Reshaping a minibinder against a coral C-type lectin domain

The target is C-type lectin domain 4 member E from Scleractinia, the stony corals; the sequence may represent one domain of the protein.

Target sequence: MTAWRRSLLLPRSVPKLKDDFSSLDEGTHSCYTFTESGKTWTENRNTCKGDGGDLVSMETEEEWQFINDEIQHRSIAYLNEYHIGLEKNGGDWTWINGGPLTISKWQVTHGEPSGDGDVAVMSKDYPPGTQGLFNDLPDYFKRAFICEMPRGT

Starting binder, 64 residues: MTKREKFLKGVKMIVEELKKRGVKVDYEELKAKYEKFLNGNPFVLAVVQKTKKGKEIVMQIPLK

Structure prediction before any mutation:
Amino acid sequence: MTAWRRSLLLPRSVPKLKDDFSSLDEGTHSCYTFTESGKTWTENRNTCKGDGGDLVSMETEEEWQFINDEIQHRSIAYLNEYHIGLEKNGGDWTWINGGPLTISKWQVTHGEPSGDGDVAVMSKDYPPGTQGLFNDLPDYFKRAFICEMPRGT
Amino acid sequence: MTKREKFLKGVKMIVEELKKRGVKVDYEELKAKYEKFLNGNPFVLAVVQKTKKGKEIVMQIPLK
Repeated sequence: MTAWRRSLLLPRSVPKLKDDFSSLDEGTHSCYTFTESGKTWTENRNTCKGDGGDLVSMETEEEWQFINDEIQHRSIAYLNEYHIGLEKNGGDWTWINGGPLTISKWQVTHGEPSGDGDVAVMSKDYPPGTQGLFNDLPDYFKRAFICEMPRGT
Repeated sequence: MTKREKFLKGVKMIVEELKKRGVKVDYEELKAKYEKFLNGNPFVLAVVQKTKKGKEIVMQIPLK
């Protein structure tokens, strides 16, 4: 069965991108930025929104591994932690793009989530041995951050 | 290569991959969208695919 790859040279039947289509598996693109110093979680989120995105949401192991690989090859982030788009609402942790938290990346050997924070950071390696793992923090702690553009679907 | 040259090559690669996947995309439009980051913090561009399980990374262009 040959899946055809039609040329879009004749876009007569191609609606605007905002048209309601429900096709899964269509490719898109993302731009991720890594800011080594920042402010509170809310202020960092507003910076990402100003850039046309939001704090990064990582719904899959593959995306998590991609982000973790990137932060491990970069300069030291402020306090070696990055704000990410994971927050607690009503006792449940969810990605700010609306997706459920389905990957198990808490720093469980260090007692995380400890329950004293409503937002999350992703560790570069603090404490040592926690590369890529999550920790909960109060919003007002200042950290580095990761944006994802455009704002996800 | 300079950072800008890597960026321009990266945008071209992404455009070609998206066209292969049947996504309508324009080189100048995509370039203009992300060119502002060349003089700022490090960034990475990727082709992604939304699936029932979430976003998958299908191609990445390192711009370091």

The target's site includes an exposed strand from His29 to Phe34, a helix bearing Glu63, Phe66 and Glu70, and nearby residues such as Asp51, Arg74, Glu148 and Met149. The binder has two helices and two strands, the first strand pairing with the target's. All structures and effects on binding described here come from computation, not experiment.

Each candidate is made from, and compared with, the best design so far, called the reference. Substitutions are always in the binder.

What happens with Pro42Asn in a loop and Leu45Met in the first strand? Result: a large predicted gain, and this candidate becomes the reference. Asn42 keeps proline's backbone hydrogen bond to target Phe34 and adds contact with target Arg74. Met45, like leucine, rests against target Cys31. Binder Ala46 gains contact with target Phe66, while binder Asn41 loses target Thr35. Neither substitution can be credited alone.

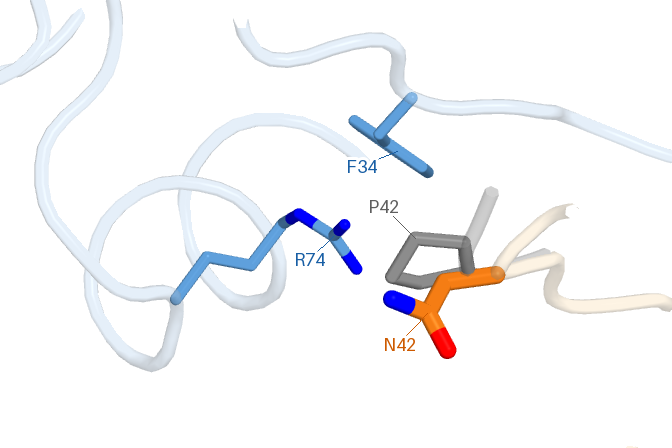
Pro42Asn beside target Phe34 and Arg74, with the old side chain gray, the new one orange and target residues blue. Each close-up shows one of several predicted models, with close polar atoms joined by dashes; only those that persist from model to model count as bonds in the text.

How does the loop substitution Lys36His fare together with Met45Leu? Result: predicted affinity is far lower. In the reference, Lys36 touches target Asp51 and Met45 touches target Cys31; the candidate cannot be placed reliably. Histidine gives up a dependable positive charge near an acid, but the return to leucine may also matter.

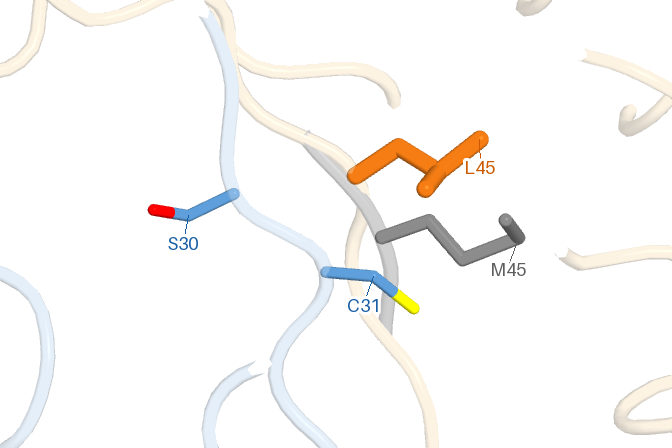
Met45Leu near target Ser30 and Cys31.

What about Arg21Lys, in the first helix? Result: a large predicted loss. Arginine only grazes target Phe21, and lysine has no consistent partner. The charge is preserved, and so small a change in contacts does not explain the outcome.

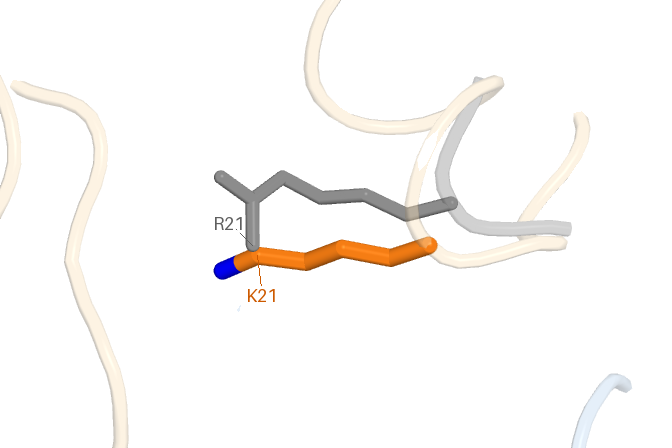
Arg21Lys, with no target residue close enough to be drawn.

Where do Lys53Phe, in the loop between the strands, and Lys55His, in the second strand, lead? Result: the modelled interface deteriorates sharply, leaving no dependable placement. Lys53 only brushes the target. Lys55, however, forms salt bridges with target Glu63 and Glu148, a hydrogen bond with target Ser30, and backbone hydrogen bonds with target Glu59 and Thr60. Shorter, mostly neutral histidine probably cannot serve this acidic patch.

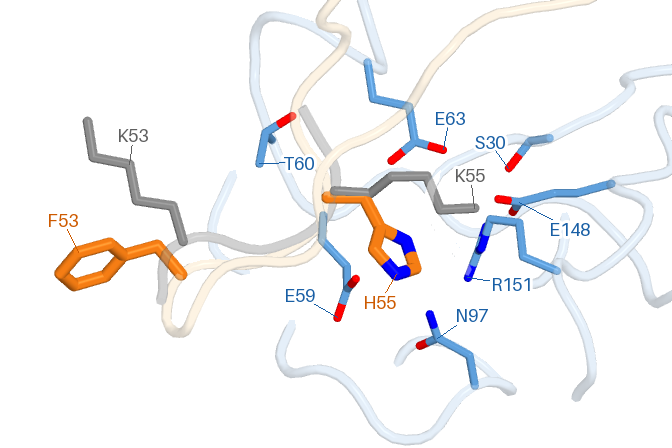
Lys55His and Lys53Phe, with target residues including Ser30, Glu59, Thr60, Glu63 and Glu148.

What does Met45Ile do on its own? Result: predicted affinity is lower. Isoleucine still meets target Cys31, but the binder shifts, and new contacts, including a salt bridge from binder Lys33 to target Asp25, do not compensate. Flexible, unbranched methionine may fit this spot better.

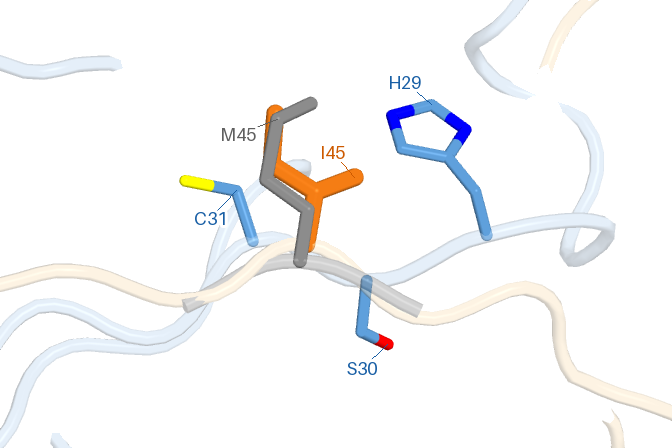
Met45Ile beside target His29, Ser30 and Cys31.

How does the pair Lys53His and Lys55Glu compare? Result: a large predicted loss. The binding arrangement becomes uncertain, so new contacts cannot be read. Glutamate would put a negative charge where lysine bridges target Glu63 and Glu148, making repulsion a plausible cause, although position 53 changes too.

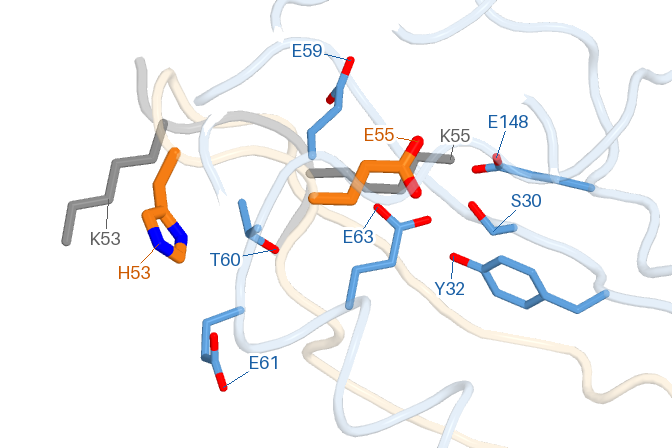
Lys55Glu and Lys53His overlaid on the reference pose, near target residues including Glu59, Glu63 and Glu148.

What follows from Ile14Val, in the first helix, with Lys55Ile? Result: predicted affinity falls steeply, and the model finds no convincing arrangement. Ile14 has only marginal contact with target His29, whereas isoleucine at 55 cannot supply lysine's salt bridges. Lys55 is never changed alone, but the recurring pattern suggests that its long, charged side chain matters.

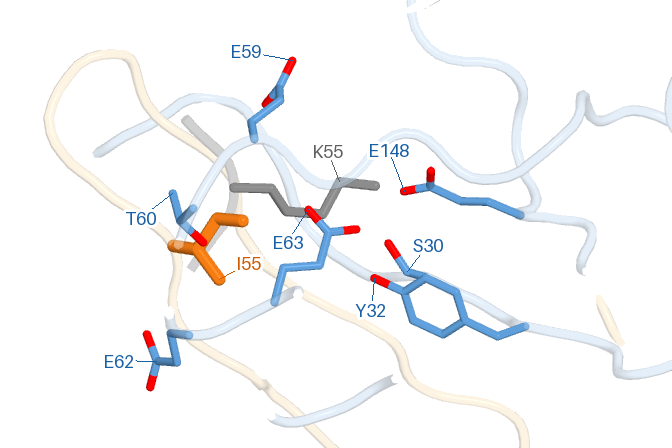
Lys55Ile overlaid on the reference pose, near target residues including Ser30, Glu63 and Glu148.

What is the effect of Lys50Thr, in the first strand? Result: the modelled interface deteriorates. Lysine's salt bridge to target Glu59 gives way to a glancing contact with target Gly27, and the binder moves. Threonine probably lacks the reach and charge this acidic neighbour favors.

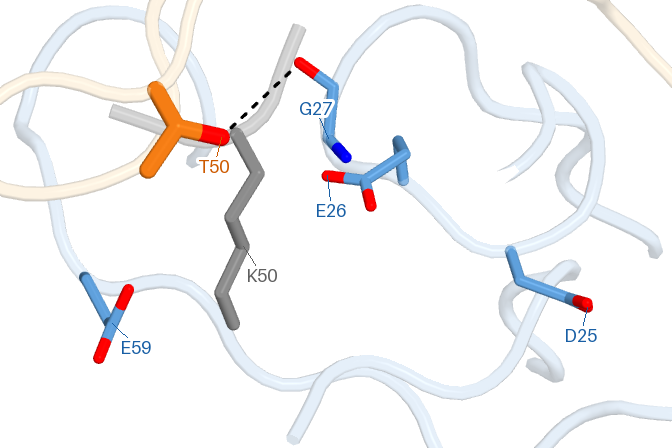
Lys50Thr near target Asp25, Glu26, Gly27 and Glu59.

How do Phe43Met and Gln49Met, both in the first strand, turn out? Result: a large predicted loss, with no trustworthy pose. Phe43 lies against target Cys31 and Thr33, while Gln49 scarcely reaches target Gly27. Losing the broad aromatic ring is the likelier cause, though the two effects cannot be separated.

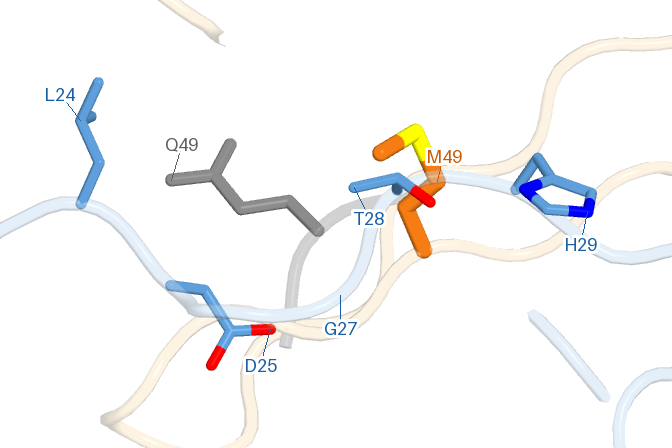
Gln49Met overlaid on the reference pose, near target Leu24, Asp25, Gly27, Thr28 and His29.

What comes of the loop substitutions Phe37Tyr and Asn42Asp? Result: predicted affinity is much lower. The binder shifts, and Tyr37 retains target Asp51 and Met149 but loses phenylalanine's contacts with target Cys31 and Thr33. Asp42 keeps the backbone bond to target Phe34 and adds a salt bridge to target Arg74. A new charge pair is thus no guarantee of a better design.

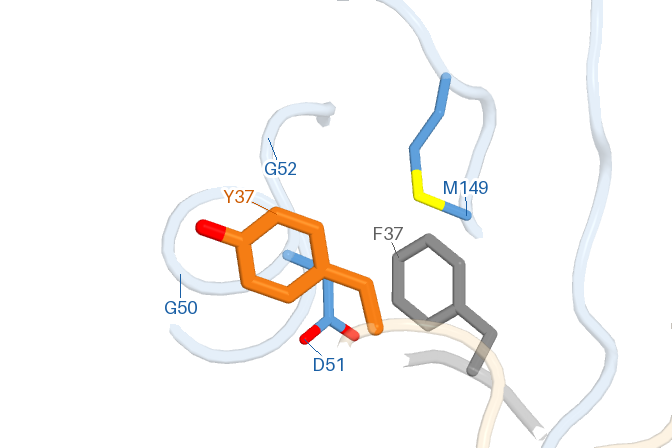
Phe37Tyr near target Gly50, Asp51, Gly52 and Met149, with the old binder laid onto the new pose.

What happens when Ile14Leu is combined with the loop substitution Gly40Asp? Result: the modelled interface improves, and both substitutions enter the reference. Leu14 settles against target His29, which isoleucine only skimmed; neither glycine nor aspartate at 40 holds a target contact. Binder Gln60 gains a hydrogen bond to target Glu70, while binder Leu30, Phe43 and Ala46 each lose a contact. Leucine's fit may help, but an indirect effect of Asp40 remains possible.

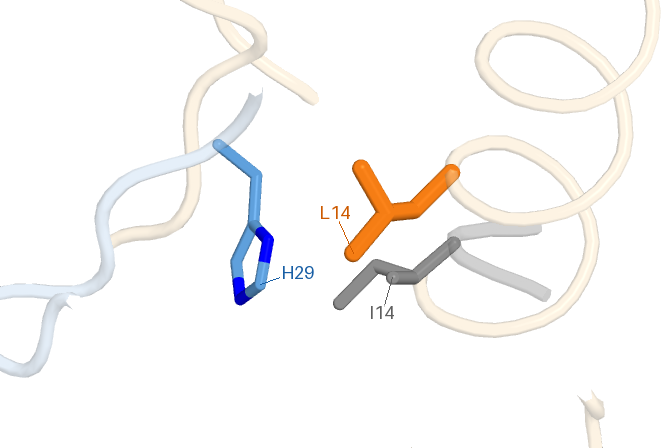
Ile14Leu beside target His29.

How does Leu14Met fare with Leu30Phe, in the second helix? Result: a large predicted loss. Phe30 makes fuller contact with target His29 than leucine did, but Met14 no longer holds that histidine. Binder Val44 also loses target Tyr32, and binder Gln60 its bond to target Glu70. Repacking the helices may disturb the interface farther away.

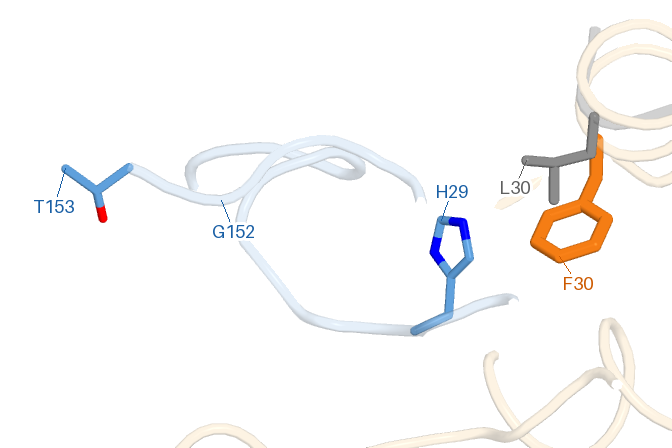
Leu30Phe near target His29, Gly152 and Thr153.

What do Val44Tyr and Ile57Phe, one in each strand, bring? Result: the modelled interface deteriorates greatly. Tyr44 keeps valine's backbone bond to target Tyr32 but loses the packing against it, and hydrogen-bonds to target Glu70 as binder Gln60 lets go. Phe57 adds target Tyr32 to isoleucine's partners, target Glu63 and Phe66. Two extra rings may crowd an already aromatic surface.

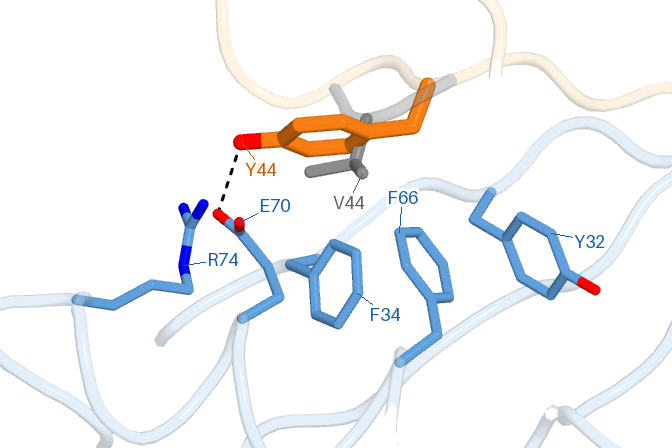
Val44Tyr among target Tyr32, Phe34, Phe66, Glu70 and Arg74.

What about Leu14Met together with Phe37Asn? Result: predicted affinity drops a long way. Here Met14 does maintain contact with target His29. Asn37, though, only grazes target Thr33, where phenylalanine covered target Thr33, Asp51 and Met149. A small polar group probably leaves this patch underfilled, although Met14 may share the blame.

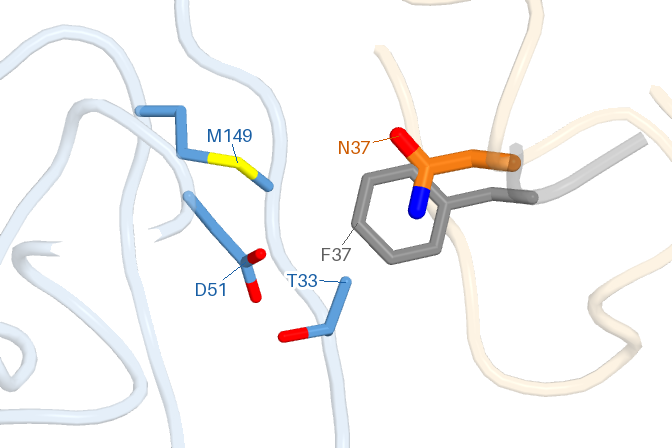
Phe37Asn near target Thr33, Asp51 and Met149.

What does Gln60Arg, in the second strand, do? Result: a predicted gain, and Arg60 joins the reference. Both side chains lie against target Phe66, but arginine turns the hydrogen bond with target Glu70 into a salt bridge. That attraction apparently outweighs the like charge of nearby target Arg74.

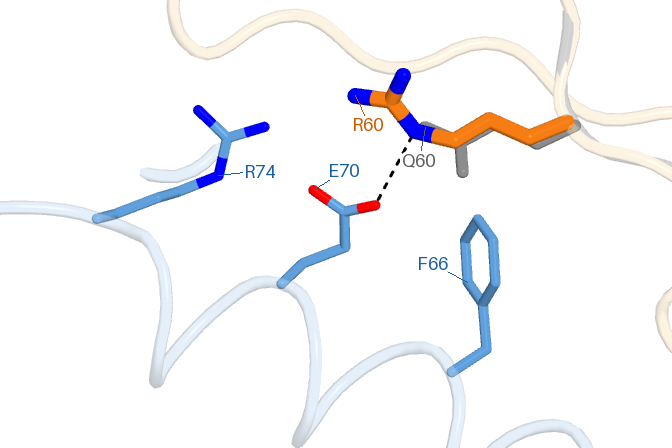
Gln60Arg beside target Phe66, Glu70 and Arg74.

How do the loop substitutions Lys24Phe and Phe37Met compare? Result: predicted affinity is lower. Position 24 has no lasting target contact either way. Met37 preserves phenylalanine's partners and adds target Cys147, yet binder Asn42 loses its hydrogen bond to target Arg74 and its packing with target Phe34, and binder Phe43 loses target Cys31. The rigid ring may help organize its neighbours, though the pairing leaves that uncertain.

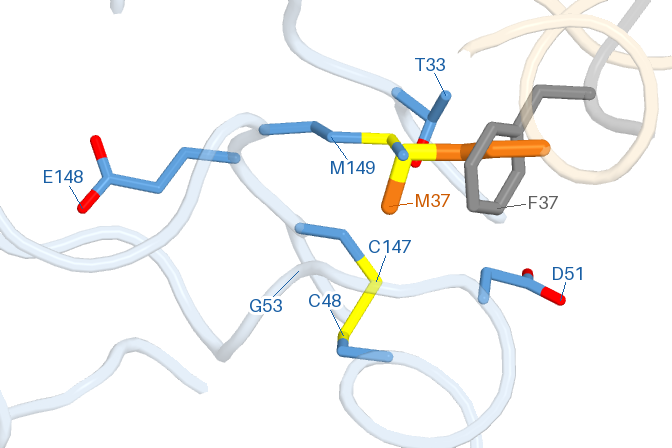
Phe37Met near target residues including Thr33, Asp51, Cys147 and Met149, with the old binder laid onto the new pose.

What follows from Ala46His, in the first strand? Result: a large predicted loss. Alanine's backbone hydrogen-bonds to that of target Ser30; with histidine, no reliable complex emerges. There is probably too little room for a ring where the strands pair.

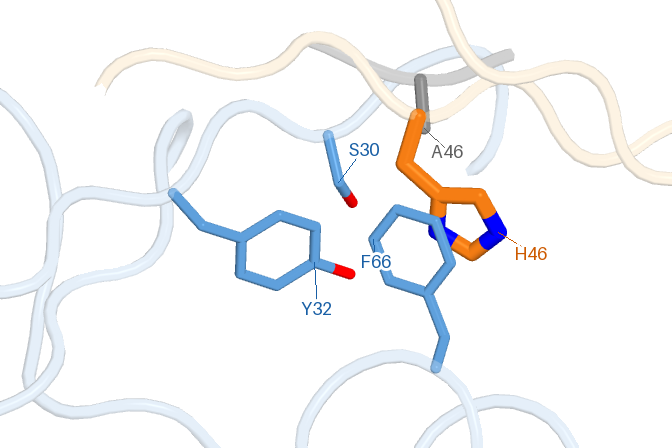
Ala46His overlaid on the reference pose, near target Ser30, Tyr32 and Phe66.

Where do Asn42Ile and Met45Ile lead? Result: the modelled interface deteriorates. Ile42 keeps the backbone bond to target Phe34 and still touches target Arg74, but loses asparagine's hydrogen bond to that arginine and its packing with target Phe34 and Ile76. Ile45 still meets target Cys31. Since Met45Ile alone already gave a predicted loss, the cost of Ile42 is unclear.

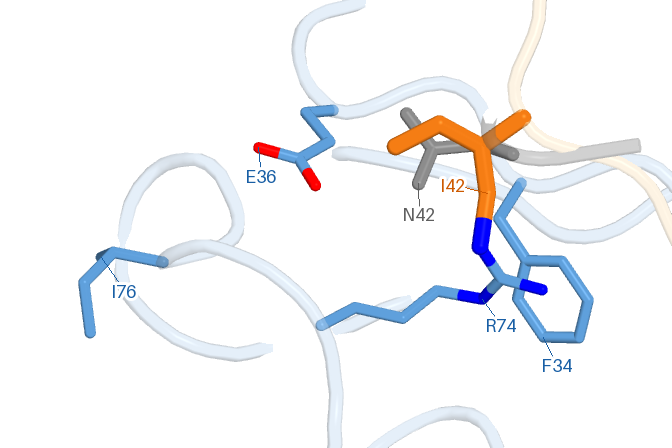
Asn42Ile among target Phe34, Glu36, Arg74 and Ile76.

The best design overall is the reference formed by adding Gln60Arg, which also carries Ile14Leu, Gly40Asp, Pro42Asn and Leu45Met. Its predicted affinity is far higher than the starting binder's, and its interface is modelled with confidence.

Final sequence: MTKREKFLKGVKMLVEELKKRGVKVDYEELKAKYEKFLNDNNFVMAVVQKTKKGKEIVMRIPLK

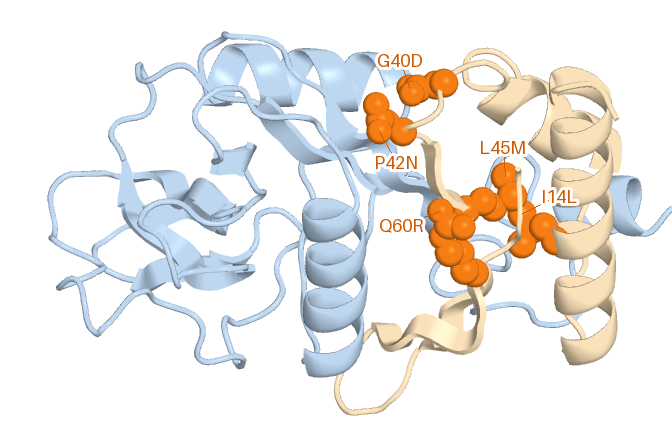
The final complex, with the target pale blue, the binder pale orange and side chains that differ from the start as orange spheres.

What, then, does this target want? The predictions favor backbone pairing of binder positions 42, 44, 46 and 48 with target Phe34, Tyr32, Ser30 and Thr28. Along that stretch they favor polar Asn42 near target Arg74, compact Val44 and Ala46, and Phe43 and flexible Met45 over target Cys31. Alongside, binder Phe37 covers target Thr33 and Met149, Leu14 meets target His29, and Ile57 meets target Phe66.

They also favor long, positive binder side chains facing the target's acids: Lys36 at Asp51, Lys50 at Glu59, Lys55 at Glu63 and Glu148, and Arg60 at Glu70. The evidence is most direct for single substitutions, at 45, 46, 50 and 60, and the unexplained loss with Arg21Lys argues for keeping binder Arg21. The predictions discourage removing those positive charges, replacing either phenylalanine, putting isoleucine at 45, or adding bulky rings at 44, 46 and 57.